# Designing a nanobody against a GAF domain-containing protein

The target is a GAF domain-containing protein from a Thiotrichaceae bacterium.

Target sequence: MLILQEITFLISNQASLQQVFKKSLEGIVKGVGFERAMLSLISPDRSHYSARLVLGERSSLLQDYFNFPINEEHDIFSKVLMEGSELLIEDISEAGWRQVTREDFLEKCGANSLIIASLRLGSKAIGFIYADNGVSHQPISAEQYRGFIQFVAQARLAIQVGAASRR

Starting nanobody, numbered sequentially: EVQLVESGGGLVQPGGSLRLSCAASGGTSRNYLMGWFRQAPGKEREFVAAIVDSISATAYADSVKGRFTISADNSKNTAYLQMNSLKPEDTAVYYCAKSSGTSGADWGQGTLVTVSS

Modelled complex:
């Protein structure tokens, strides 16, 4: 995939993390075909997480609204962030998912399926990358899943390279 | 096809305890949710508790918080509901549900819990 090659080139030339993250989201939306992708980062005081960059459908709305406290009850995003894991929700309407996910997010986002992957430096949570198929509610395909993971892996590598450069 | 088998229901006095089990067979999902719901006669089915064990996420209905505990053993594909300090209003048929990812939630047949003197 040409976008993955561009990200590898950016990392090799020590491009900023912002450039790599932006290219990763572009790869997820334009390359893999997700309708929407978001980079969310933990706040400097570590009390909140919020959208830093959103691409795709209704991106400006989501970017303005997506700002939530960490570790509130019924916040699966905080759990993914703090546990350092990945989460695929194939159908949010299935029994139980709405109860573990933020109601305010569901009301604003409208997504039926979504995928989240955490970003970390060592043991320290930094944020996560999120993708969905917007209002079309198309299921996340196996090909979409694999493509998402590949772009996240490159973003994760850029974080490690950036940390090593400062030492 | 996923099959869910509930067990552990029965008759118990107020203040007593019961432990429900839900064993799942068949089906696969990388991140799945196991949940408990209940339905009293003449009422709509209501949420009780849910767990996504892979990320340690749980949720409880306000009416059971502090009294009920959900847990899971993924090696056995089993979820548990420990019910303590039971009250007559907890009387219901308790249903287990598992999110399947491809065909909606799968439901068990239900197990009756009766809390009565």
């Amino acid at each position: 995939m040409l976008i993955l090659q561009e990200i590898t080139f950016l990392i090799s030339n020590q491009a900023s993390l912002q450039q790599v993250f932006k290219k990763s989201l572009e790869g997820i939306v334009k390359g893999v075909g997700f309708e929407r992708a978001m980079l969310s980062l933990i706040s400097p005081d570590r009390s909140h997480y919020s959208a830093r960059l959103v691409l795709g459908e209704r991106s400006s709305l989501l970017q303005d609204y997506f700002n939530f406290p960490i570790n509130e009850e019924h916040d699966i995003f905080s759990k993914v962030l703090m546990e350092g894991s990945e989460l695929l929700i194939e159908d949010i309407s299935e029994a139980g998912w709405r109860q573990v996910t933020r109601e305010d997010f569901l009301e604003k986002c409208g997504a039926n399926s979504l995928i989240i992957a955490s970003l970390r430096l060592g043991s320290k949570a930094i944020g996560f990358i999120y993708a969905d198929n917007g209002v079309s509610h198309q299921p996340i395909s196996a090909e979409q899943y694999r493509g998402f993971i590949q772009f996240v892996a490159q973003a994760r590598l850029a974080i490690q390279v950036g940390a090593a450069s400062r030492r | 096809e996923v099959q869910l088998v509930e067990s552990g229901g029965g008759l118990v006095q107020p203040g007593g305890s019961l432990r429900l089990s839900c064993a799942a067979s068949g089906g696969t999902s990388r991140n799945y949710l196991m949940g408990w719901f209940r339905q009293a006669p003449g009422k709509e089915r209501e949420f009780v508790a849910a767990i996504v064990d892979s990320i340690s996420a749980t949720a409880y209905a306000d009416s059971v918080k502090g009294r009920f505990t959900i847990s899971a053993d993924n090696s056995k594909n089993t979820a548990y509901l420990q019910m303590n300090s039971l009250k007559p209003e907890d009387t219901a048929v308790y249903y287990c549900a598992k999110s399947s990812g491809t065909s909606g939630a799968d439901w068990g047949q239900g197990t009756l819990v009766t809390v009565s003197s």

All structures and binding effects here are computed, not measured, and may be mistaken.

## The CDR loops around target W97

Q: In the binder, R30 rests on target Y145, Y32 grazes target W97, and S99 lies against target E94 and W97. What does R30->E/Y32->F/S99->G do?

A: The modelled interface deteriorates sharply, leaving no reliable pose. The charge reversal or the added CDR3 flexibility could be responsible. The starting nanobody remains the parent sequence.

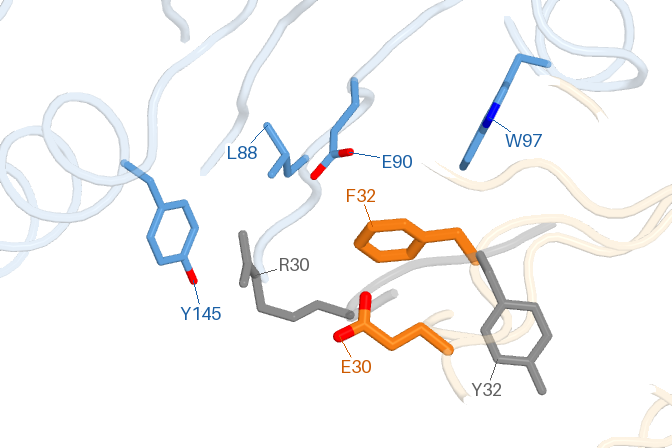
R30->E/Y32->F overlaid on the parent pose near target L88, E90, W97 and Y145, with old side chains gray, new ones orange and target residues blue. In every panel, a dashed line is a polar contact in that particular model; the text follows the consensus of the predictions, so the two can differ.

Q: Binder A57 touches target K79, and A59 touches target Q99 and V100. How does A57->L/A59->R/S99->Y fare?

A: Computed binding goes up, and this becomes the parent sequence. L57 meets target I76 and V100, while R59 hydrogen-bonds to the target Q99 backbone. Y99 covers target E94, G96 and W97 and hydrogen-bonds to the G96 backbone. The larger side chains probably fill vacant space, offsetting lost backbone bonds from binder S100 and G101 to target E94.

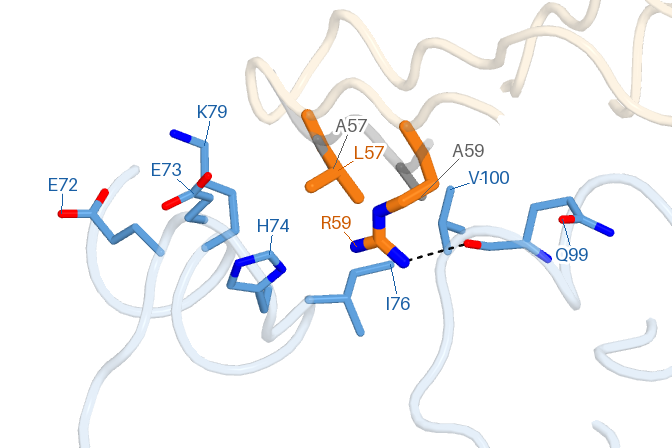
A59->R/A57->L beside target E73, I76, K79, Q99 and V100.

Q: Binder L33 lies on target G96, W97 and V100, I55 on target I76, K79 and V80, and L57 on target I76 and V100. What follows from L33->W/I55->W/L57->W?

A: The design scores far below the parent sequence and has no dependable pose. Tryptophans may be too bulky together where aliphatic side chains already fit.

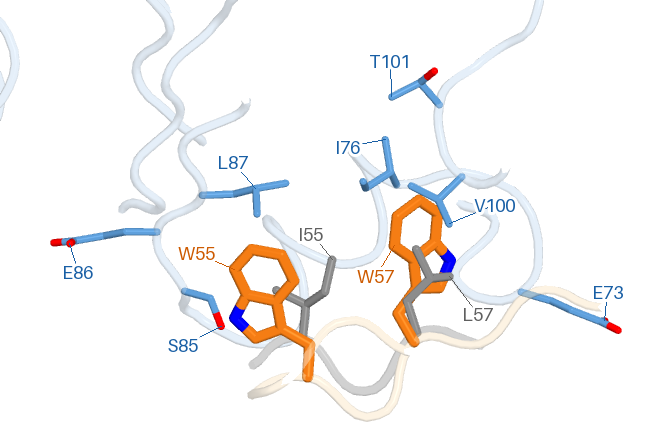
I55->W/L57->W overlaid on the parent pose near target I76, L87 and V100.

Q: Binder V52 touches target W97, while S100 has no lasting partner. What is the effect of V52->I/S100->G?

A: It is expected to enhance affinity greatly and becomes the parent sequence. I52 reaches target L87 as well as W97, and the G100 backbone hydrogen-bonds to target E90. An extra carbon may fill a hydrophobic gap while glycine lets CDR3 bend, though their contributions are not separated.

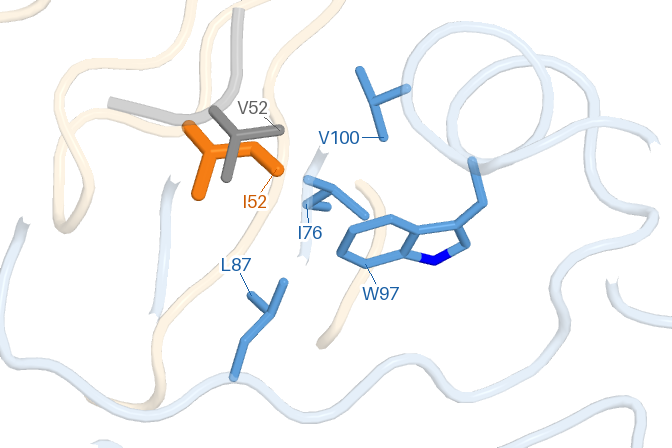
V52->I among target I76, L87, W97 and V100.

Q: Binder Y99 covers target E94, G96 and W97, and G100 bonds to target E90. What happens with Y99->S/G100->S?

A: Computed binding drops steeply. S99 hydrogen-bonds to target W97 but loses the ring's packing, S100 only skims target E90, and binder I55 leaves target V80 and E83. Since I52 is still present, the parent sequence appears to depend on Y99, G100 or both.

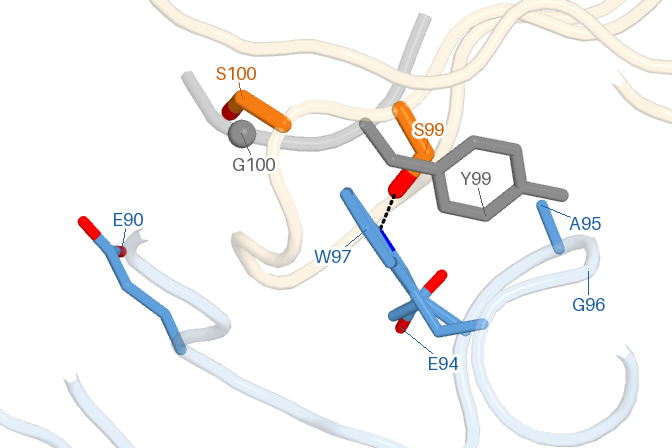
Y99->S/G100->S beside target E90, E94, G96 and W97.

## CDR2, the K79 helix and neighboring loops

Q: Binder I55 contacts target K79, V80 and E83, L57 contacts target I76, K79 and V100, and G104 brushes target E94. How does I55->S/L57->G/G104->N compare?

A: It is predicted to be severely damaging, and no convincing pose emerges. Shrinking both CDR2 side chains probably strips hydrophobic cover from the helix, although N104 may contribute.

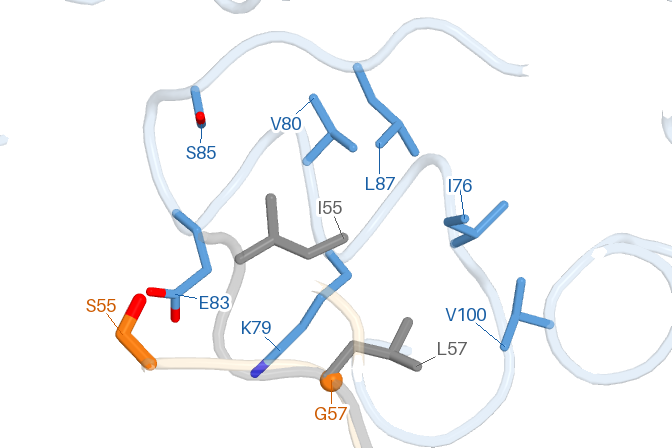
I55->S/L57->G overlaid on the parent pose near target I76, K79, V80 and E83.

Q: Binder N31 hydrogen-bonds to the target E86 backbone, L33 sits on target G96, W97 and V100, and T102 grazes target E90. What about N31->R/L33->H/T102->A?

A: The modelled interface deteriorates badly, with no settled placement. Polar histidine may suit the hydrophobic patch less well than leucine, but that replacement is not isolated.

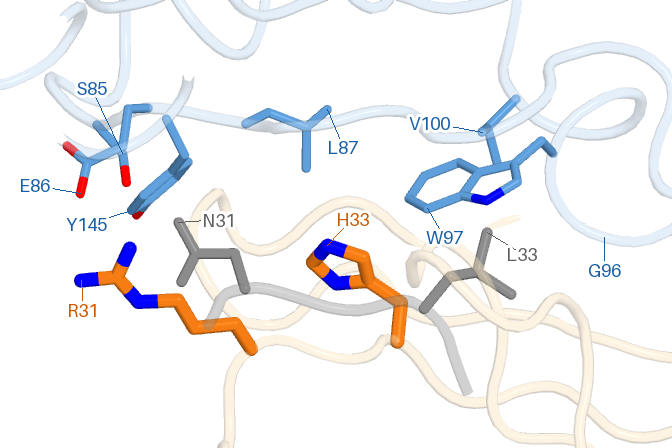
L33->H/N31->R overlaid on the parent pose near target E86, G96, W97 and V100.

Q: Binder S54 just reaches target S85, and Y99 lies across target E94, G96 and W97. What does S54->G/Y99->R bring?

A: A large fall in computed binding, without a trustworthy pose. Arginine could in principle pair with target E94, but it probably cannot reproduce tyrosine's flat packing. G54 may also loosen CDR2.

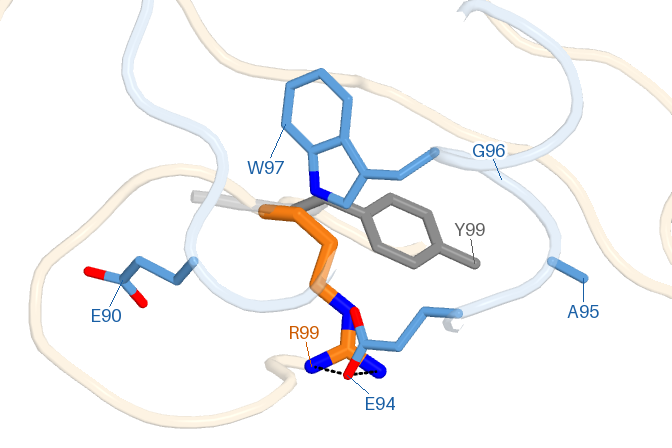
Y99->R near target E90, E94, G96 and W97.

Q: Binder R30 rests on target L88 and Y145, G100 bonds to target E90, and S103 has no regular partner. How does R30->Q/G100->Q/S103->R perform?

A: It is expected to reduce affinity. R103 hydrogen-bonds to the target H137 backbone and touches target P139, but neither glutamine holds a contact. The new peripheral contacts apparently do not repay those losses.

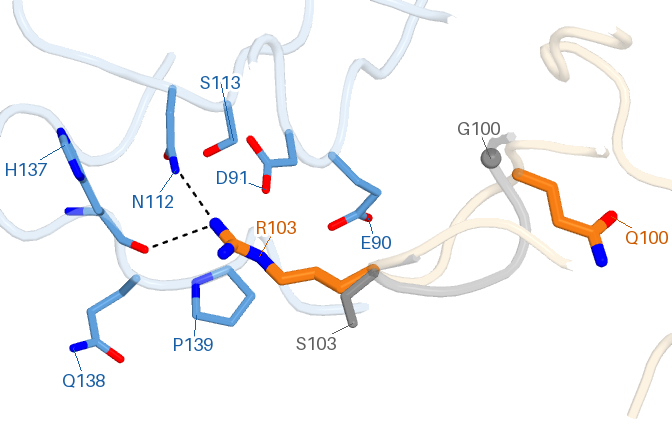
S103->R/G100->Q near target E90, H137 and P139.

Q: Binder S54 and G104 only skim target S85 and E94, respectively. What results from S54->V/G104->F?

A: The design scores well below the parent sequence, and its pose is unresolved. Such faint contacts do not explain the loss; these small residues may help shape their loops.

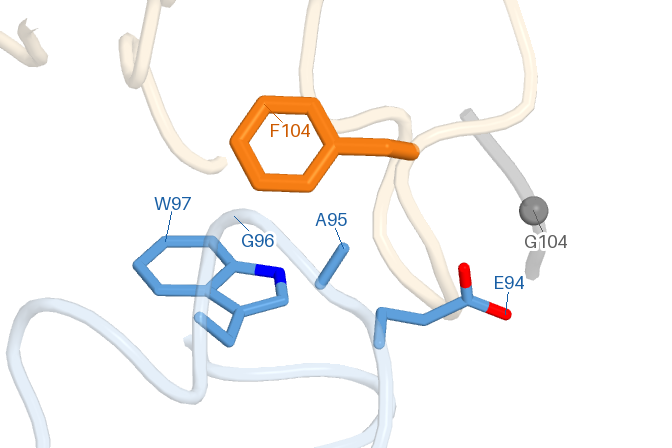
G104->F overlaid on the parent pose near target E94, A95, G96 and W97.

Q: Binder S56 bonds through its backbone to target K79, R59 bonds to the backbones of target E73 and Q99, and T102 grazes target E90. What does S56->N/R59->A/T102->S do?

A: Computed binding goes down. N56 and S102 preserve the earlier contacts, but A59 only brushes target Q99 and V100. Losing arginine's long reach to backbone oxygens is the likeliest cause, despite a new backbone bond from binder I55 to target K79.

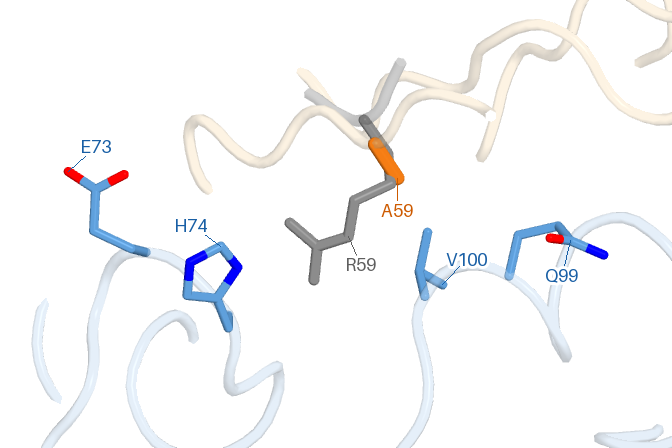
R59->A beside target E73, H74, Q99 and V100.

Q: With binder R59 bridging target E73 and Q99, S54 skimming target S85 and T102 skimming target E90, how does S54->W/R59->N/T102->H fare?

A: It is predicted to be highly damaging and yields no reliable pose. Asparagine is probably too short to replace arginine, and the added rings may crowd the loops.

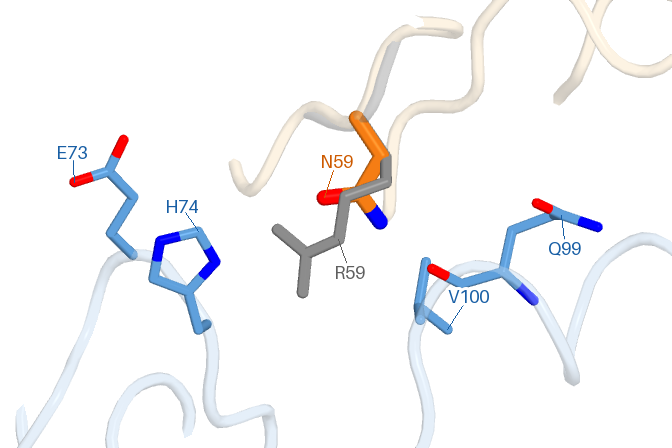
R59->N overlaid on the parent pose near target E73, H74, Q99 and V100.

Q: Binder L57 touches target I76, K79 and V100, while G101 brushes target E90. What follows from L57->E/G101->F?

A: The modelled interface deteriorates greatly. E57 forms a salt bridge with target K79, hydrogen-bonds to target H74 and keeps target I76, but leaves V100. F101 meets target L88 and Y145, while binder R30 loses Y145. Partly burying a charge may cost more than the salt bridge returns, or F101 may displace CDR1.

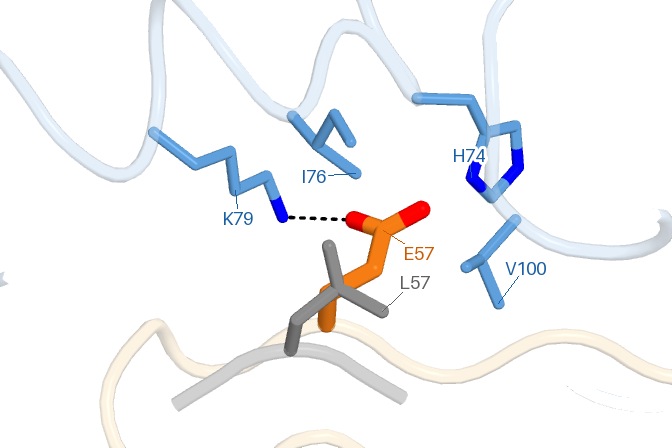
L57->E among target H74, I76, K79 and V100.

Q: Binder L33 and L57 both touch target V100, and G100 bonds to target E90. What is the result of L33->N/L57->F/G100->R?

A: Computed binding falls a long way, and no firm pose remains. A polar residue at 33, a rigid ring at 57 and lost backbone freedom at 100 are all plausible causes.

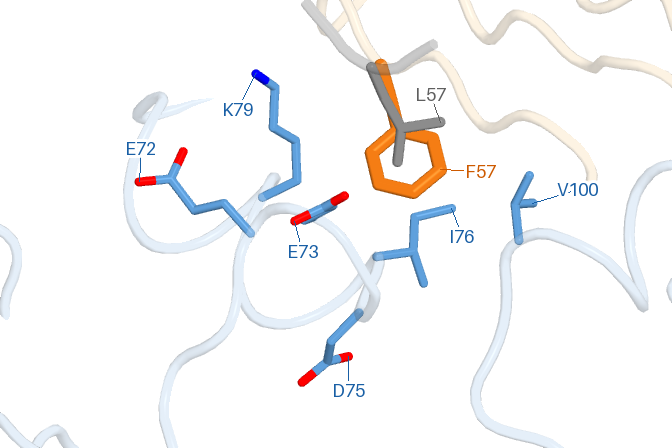
L57->F near target E73, I76, K79 and V100.

## CDR1 and the E86–L88 strand

Q: Binder N31 bonds to the target E86 backbone, I55 touches target K79, V80 and E83, and G101 grazes target E90. How does N31->Y/I55->L/G101->S compare?

A: It is predicted to be advantageous and becomes the parent sequence. Y31 has no persistent contact, but neighboring Y32 now lies along target E86, L87 and L88. L55 keeps target K79 and V80 and adds a backbone bond to K79, while S101 makes only faint contacts. The gain may come from CDR1 resettling, even though binder R30 loses target Y145 and L57 loses target I76.

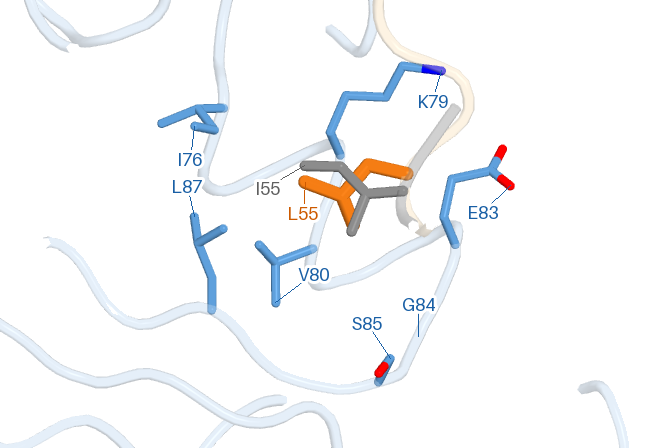
I55->L beside target K79, V80, E83 and L87.

## The whole interface

The best design carries N31->Y/V52->I/I55->L/A57->L/A59->R/S99->Y/S100->G/G101->S. It scores far above the starting nanobody, with a confidently predicted interface.

Final sequence: EVQLVESGGGLVQPGGSLRLSCAASGGTSRYYLMGWFRQAPGKEREFVAAIIDSLSLTRYADSVKGRFTISADNSKNTAYLQMNSLKPEDTAVYYCAKYGSTSGADWGQGTLVTVSS

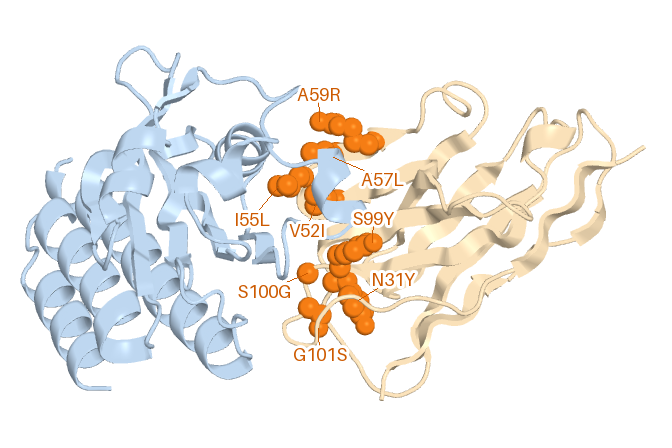
The final complex, with the target pale blue, the binder pale orange and side chains that differ from the start as orange spheres.

Around target G96, W97 and V100, the predictions favor leucine at binder position 33 and tyrosine at 99, with framework F37 and F47 touching target A95 and Q99. They favor medium aliphatic side chains in CDR2: I52 against target L87, and L55 and L57 along the K79 helix. A long hydrogen-bond donor, R59, reaches the target E73 backbone, and flexible G100 offers its own backbone to target E90. Binder Y32 covers the target E86–L88 strand and hydrogen-bonds to target Y145, while T102 rests on target S141, A142 and Y145.

The predictions disfavor designs with polar or bulky residues at binder position 33, aromatic rings or very small residues at 55 and 57, glutamate at 57, short side chains at 59, or replacements of S54, Y99, G100 or G104. Because replacements always came in groups, these preferences are inferences rather than single-residue effects.